# Fitting an antibody Fv to the charged, helical face of a Xanthomonadales regulator

The chemical problem here is a mixed surface: flexible, positively charged arginines sit beside alanines, a leucine and an isoleucine, so a binder has to accommodate charge and grease on one mostly helical patch.

The target is a transcriptional regulator from Xanthomonadales, possibly just one domain: MTNKDSLKKAISLAGGQRRLAAALGIKQPSISEWLKRGQVPVERVARVTQITGMTREELRPDIFGLGEPMDRKRGKAA

The starting Fv has heavy (HC) and light (LC) variable domains, each numbered sequentially: VH: EVQLVESGGGLVQPGGSLRLSCEASEITSNVLWDNWVRQAPGKGLEWVSIIYDEGNTRYADSVKGRFTISRDNSKNTMYLQMNSLRAEDTAVYYCARHKGGVPFAFWGQGTLVTVSS VL: QSVLTQPPSVSAAPGQKVTISCSGSSSNIGDDGVSWYQQLPGTAPKLLIYDNSKRASGIPDRFSGSKSGTSATLGITGLQTGDEADYYCGTFDGSSSTEVFGGGTKLTVL

All structures and binding outcomes here are computed rather than measured. Each mutant is built on and compared with the working design, which is replaced only when a mutant improves on it.

## The HC loops on the target helices

The first mutant changes HC glycine 100 to serine and HC glycine 101 to aspartate. Gly100 grazes target Ser12 and Leu13, while Gly101 hydrogen-bonds to Leu13, backbone to backbone. Together the changes are predicted to hinder binding badly. Both new residues only brush the target, and the hydrogen bond disappears, suggesting that the loop no longer seats closely.

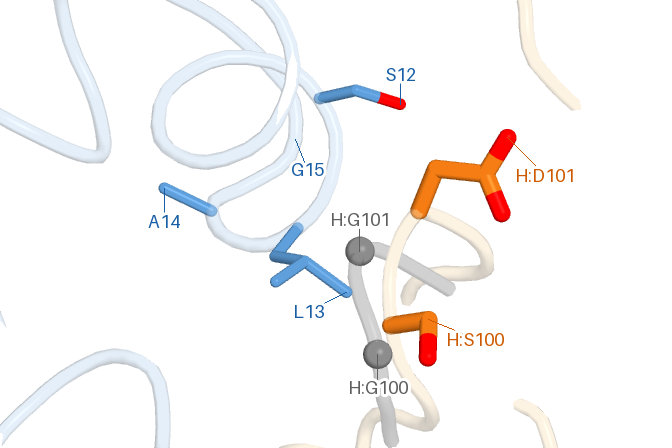
HC glycine 100 to serine and glycine 101 to aspartate near target Ser12, Leu13 and Gly15, with old side chains gray, new ones orange and target residues blue. Dashes in these pictures mark polar contacts in a single prediction; some don't hold up in repeat predictions, and the text doesn't count them.

Next come HC asparagine 56 to leucine and HC glycine 101 to isoleucine, both replacing hydrogen-bond partners of the target backbone, at Ala23 and Leu13 respectively. The mutant is expected to bind far more loosely. Leu56 rests on target Ala23 and Leu24, and Ile101 on Ser12 and Gly15. Both bonds vanish, as does HC Trp33's bond to target Ile51. The added packing and a new bond from HC Arg58 to target Ala22 apparently cannot compensate.

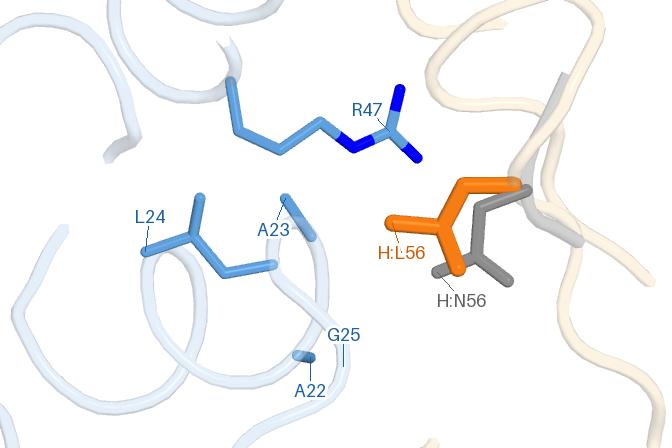
HC asparagine 56 to leucine beside target Ala22, Ala23 and Leu24.

HC tryptophan 33 to phenylalanine is paired with HC glycine 101 to alanine. Trp33 covers target Ala14, Ala23 and Ile51 and bonds to the Ile51 backbone; Gly101 holds Leu13. This mutant loses heavily on predicted affinity. It has no reliable pose, so contacts cannot assign blame.

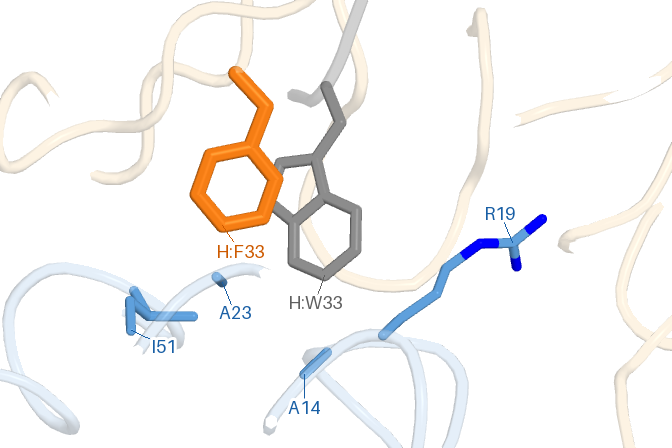
HC tryptophan 33 to phenylalanine among target Ala14, Arg19, Ala23 and Ile51.

HC aspartate 53 to threonine and HC glycine 100 to asparagine replace residues that skim target Gln50 and Ile51, and Ser12 and Leu13, respectively. The pair is predicted to help binding and becomes the working design. Thr53 now packs against Gln50 and Asn100 against Leu13. Firmer contact at these spots plausibly outweighs losing HC Val31's contact with target Thr52 and HC Asn56's bond to Ala23.

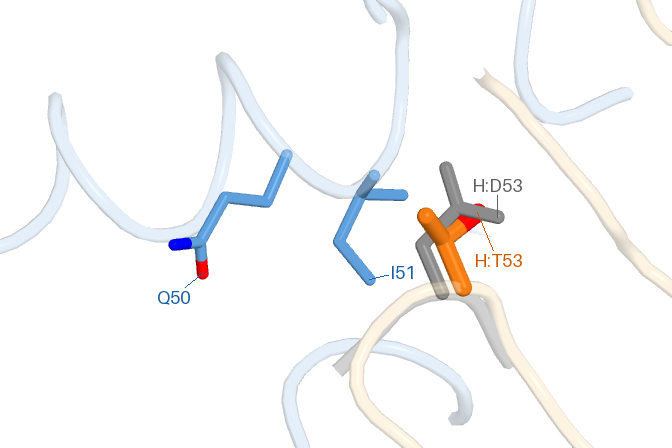
HC aspartate 53 to threonine beside target Gln50 and Ile51.

## The arginine pair and the hydrophobic patch

HC tyrosine 52 to phenylalanine comes with LC aspartate 32 to tryptophan. Tyr52 lies against target Ala23, and Asp32 forms a salt bridge with target Arg18. Modelled binding is much looser. No dependable pose emerges, though replacing Arg18's counter-charge with a bulky ring is a reasonable suspect.

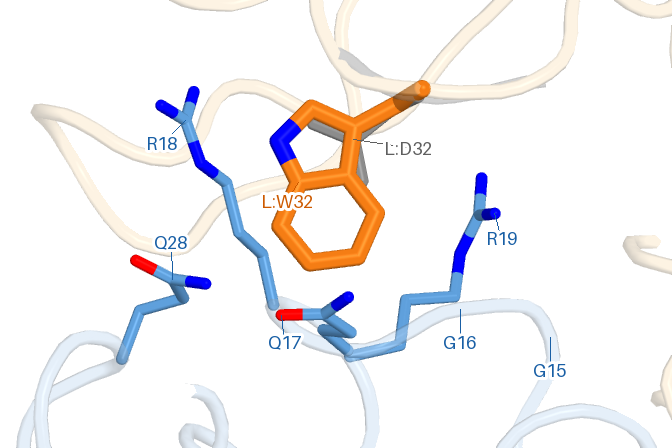
LC aspartate 32 to tryptophan, laid onto the earlier pose near target Gln17, Arg18 and Arg19.

In HC asparagine 30 to alanine with HC proline 103 to glutamate, the old residues brush target Gln50 and Gly53 and pack against Arg19, respectively. The mutant loses on computed affinity. Ala30 makes no lasting contact, while Glu103 keeps the packing and adds a salt bridge to Arg19. That arginine already pairs with LC Glu99, so another acid may not repay the loss of proline's rigidity.

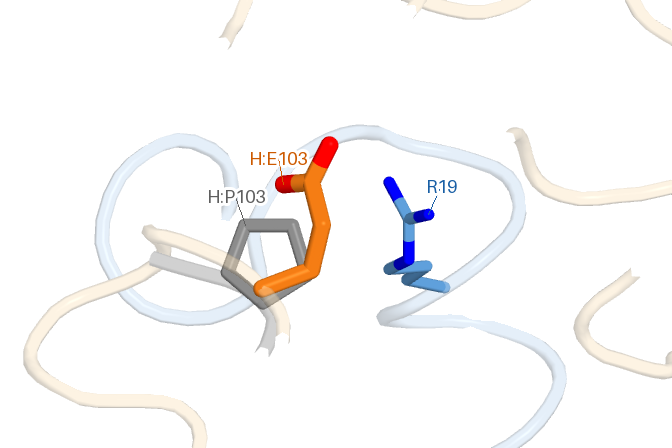
HC proline 103 to glutamate beside target Arg19.

HC tryptophan 33 to glutamine removes the ring over target Ala14, Ala23 and Ile51, and LC serine 26 to tyrosine enlarges a residue grazing Arg18. These changes are predicted to hinder binding. Gln33 keeps the Ile51 backbone bond but loses the packing, and Tyr26 still only grazes. The nonpolar cover probably matters more than the bond.

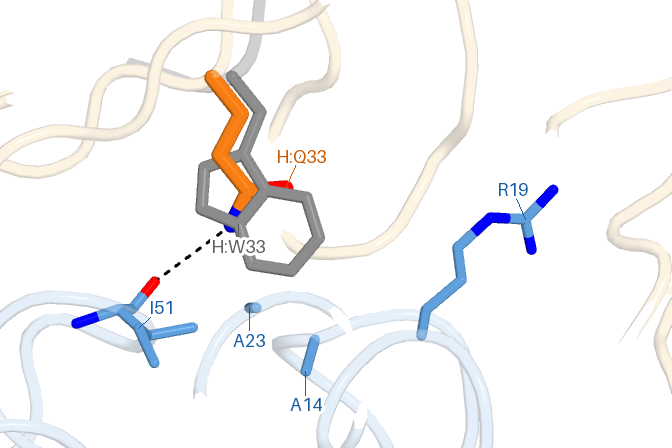
HC tryptophan 33 to glutamine among target Ala14, Arg19, Ala23 and Ile51.

HC threonine 53 to leucine alters a contact with target Gln50, while LC aspartate 31 to tryptophan replaces a residue that packs and pairs with Arg18. The mutant is expected to bind about as well as the working design, which stays. Leu53 shifts onto target Ile51, Trp31 lies against Arg18 and Gln28, and HC Val31 and Tyr52 gain packing. Either that offsets the lost salt bridge, or the bridge contributes little.

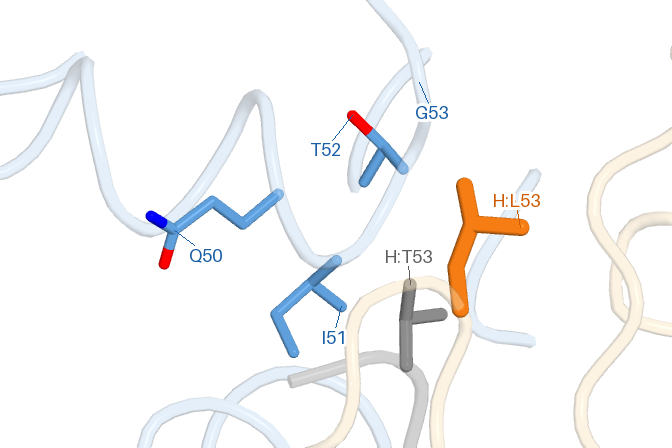
HC threonine 53 to leucine near target Gln50, Ile51 and Thr52.

HC valine 31 to tryptophan and LC glycine 94 to glutamine enlarge residues that lightly touch target Gln50 through Gly53 and Arg18, respectively. Predicted affinity drops sharply. Yet Trp31 packs against target Leu13, Thr52 and Gly53, and Gln94 hydrogen-bonds to Arg18. The contacts do not explain the loss.

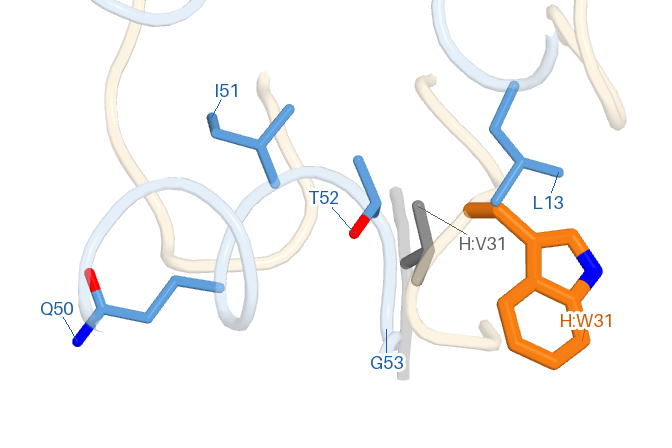
HC valine 31 to tryptophan near target Leu13, Thr52 and Gly53.

## The LC loops around target Arg18 and Arg19

LC aspartate 32 to glutamine neutralizes a salt-bridge partner of target Arg18, and LC glycine 94 to glutamine again enlarges a glancing neighbour. The combination is predicted to hinder binding severely. Both glutamines pack against Arg18 and Gln94 hydrogen-bonds to it, but the bridge and LC Ser27's backbone bond are gone. Neutral amides may be poor substitutes, or position 94 may need glycine's flexibility.

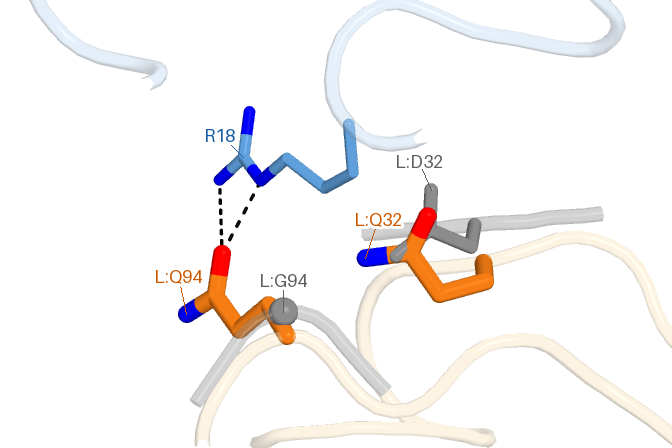
LC aspartate 32 to glutamine and glycine 94 to glutamine around target Arg18.

HC proline 103 to arginine replaces the ring resting on target Arg19, and LC serine 26 to tyrosine returns at the edge of Arg18. Expected binding is far looser. The pose is uncertain, but a positive charge facing Arg19 would plausibly be repelled.

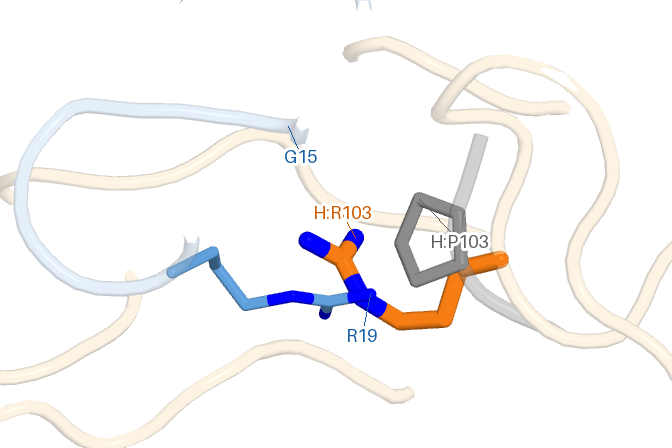
HC proline 103 to arginine near target Gly15 and Arg19.

LC phenylalanine 92 to tyrosine accompanies LC glycine 94 to serine. Phe92 lies across target Arg18 and Arg19, and Gly94 skims Arg18. The mutant loses heavily on modelled affinity. Tyr92 keeps both contacts and Ser94 packs against Arg18, so lost contact is no explanation. Every Gly94 replacement fares badly, hinting at a backbone requirement, although none is tested alone.

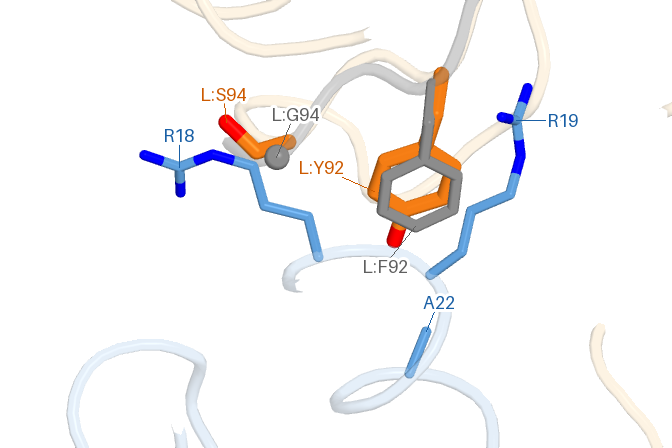
LC phenylalanine 92 to tyrosine and glycine 94 to serine near target Arg18, Arg19 and Ala22.

LC phenylalanine 92 to tyrosine, again over both arginines, now joins LC aspartate 32 to glycine, which removes an Arg18 salt bridge. The pair is predicted to hinder binding. Tyr92 also reaches target Ala22, but Gly32 makes no stable contact and LC Ser27 loses its Arg18 bond. Asp32 may help position that arginine.

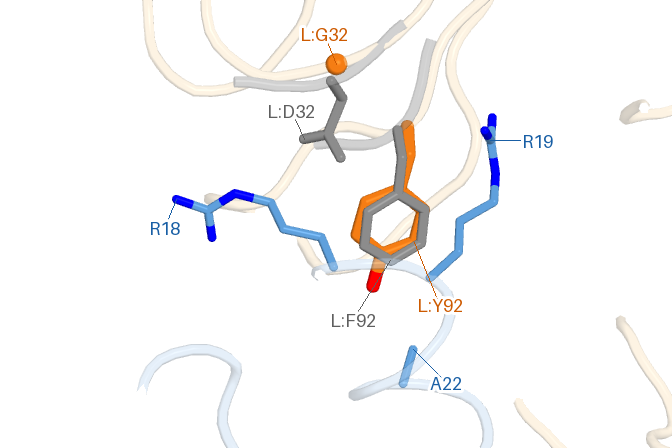
LC phenylalanine 92 to tyrosine and aspartate 32 to glycine near target Arg18, Arg19 and Ala22.

## Aromatic contacts and the acidic rim

HC tryptophan 33 to phenylalanine, at the target's Ala14, Ala23 and Ile51 patch, is combined with LC aspartate 31 to glycine, which removes the other Arg18 salt bridge. The mutant is expected to bind more tightly and becomes the working design. Phe33 covers Ala14 and Ile51 without the hydrogen bond, and Gly31 just brushes Arg18. HC Val31 gains target Leu13 and Thr52, and HC Asn56 regains its Ala23 bond. Smaller residues may allow closer seating, though neither change is isolated. This also casts suspicion on HC Ala101 in the earlier Phe33 mutant.

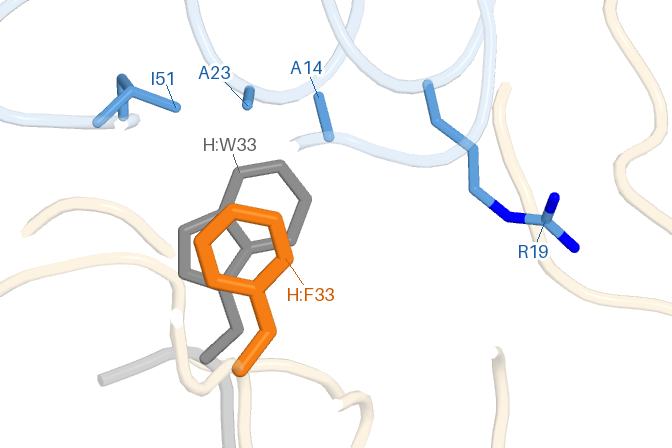
HC tryptophan 33 to phenylalanine among target Ala14, Arg19, Ala23 and Ile51.

LC glycine 31 to serine alters a glancing contact with target Arg18, and LC glutamate 99 to aspartate shortens Arg19's salt-bridge partner. The mutant loses on predicted affinity. The bridge survives and HC Thr53 gains a bond to the target Ile51 backbone, but HC Arg58 stops packing on Ala22 and LC Asp32 on Arg18. The shorter acid may pull the interface slightly out of place.

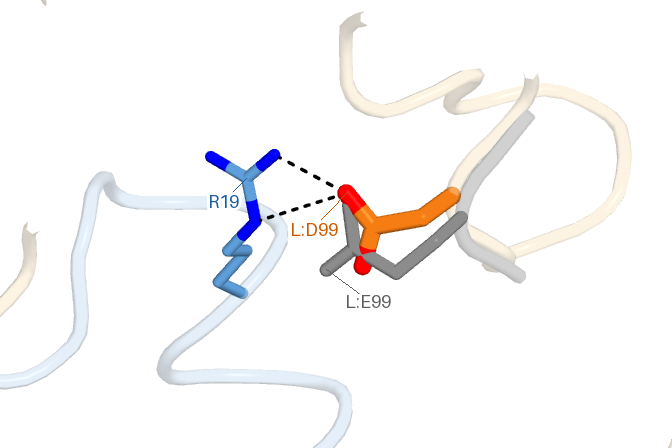
LC glutamate 99 to aspartate beside target Arg19.

HC asparagine 100 to valine alters the contact with target Leu13, while LC phenylalanine 92 to glutamate removes the ring spanning Arg18, Arg19 and Ala22. Together they are predicted to hinder binding greatly. No trustworthy pose results; possibly a charge cannot replace that flat surface.

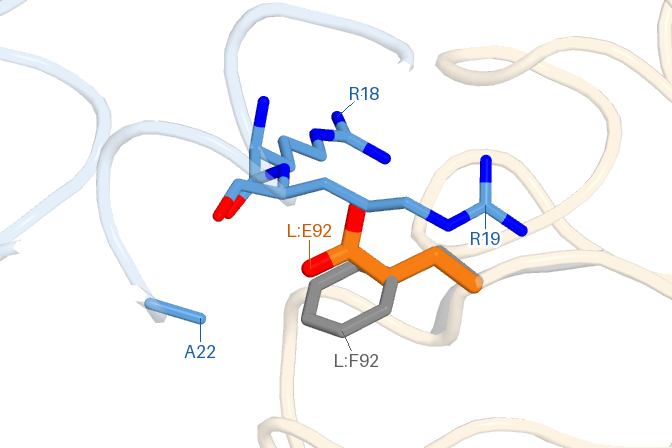
LC phenylalanine 92 to glutamate, laid onto the earlier pose near target Arg18, Arg19 and Ala22.

LC glycine 31 to leucine and LC aspartate 32 to tyrosine replace a light contact and a salt bridge at target Arg18. Computed binding is far looser. The pose is unresolved, but the result fits every other loss of Asp32.

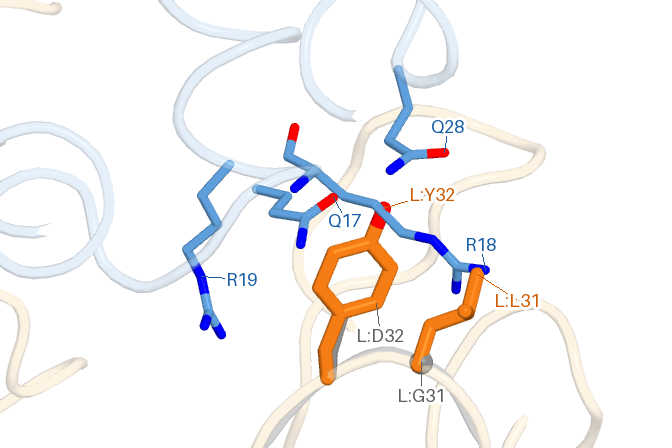
LC glycine 31 to leucine and aspartate 32 to tyrosine, laid onto the earlier pose near target Gln17, Arg18 and Gln28.

## What this target wants

The best design carries HC Phe33, Thr53 and Asn100 with LC Gly31. It has a confident modelled interface and is predicted to bind far better than the start: VH: EVQLVESGGGLVQPGGSLRLSCEASEITSNVLFDNWVRQAPGKGLEWVSIIYTEGNTRYADSVKGRFTISRDNSKNTMYLQMNSLRAEDTAVYYCARHKNGVPFAFWGQGTLVTVSS VL: QSVLTQPPSVSAAPGQKVTISCSGSSSNIGGDGVSWYQQLPGTAPKLLIYDNSKRASGIPDRFSGSKSGTSATLGITGLQTGDEADYYCGTFDGSSSTEVFGGGTKLTVL

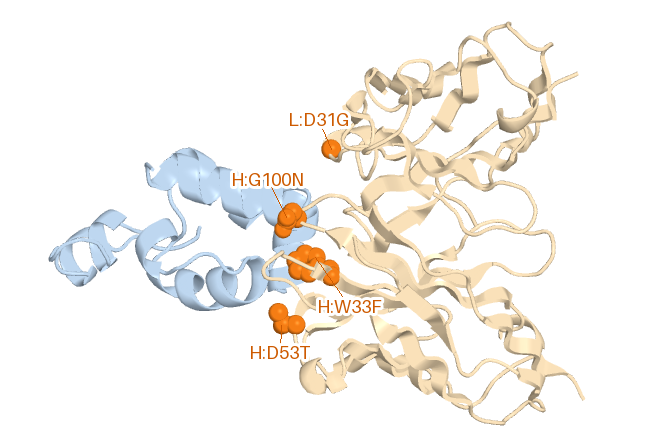
The final complex, with the target pale blue, the binder pale orange and side chains that differ from the start as orange spheres.

The predictions favor well-placed acids, LC Asp32 for target Arg18 and LC Glu99 for Arg19, with LC Phe92 across both arginines and HC Pro103 against Arg19. The acid at LC 31 appears dispensable.

On the nonpolar patch, they favor an aromatic at HC 33 over target Ala14 and Ile51, HC Tyr52 over Ala22 and Ala23, and modest side chains at HC 31, 53 and 100. HC Gly101, Asn56 and Arg58 supply hydrogen bonds to the target backbone.

They disfavor side chains at HC 101 or LC 94, charge at HC 103 or LC 92, and removal of LC Asp32. Since all changes come in pairs, these preferences are inferences, and extra contacts alone are a poor guide to predicted affinity.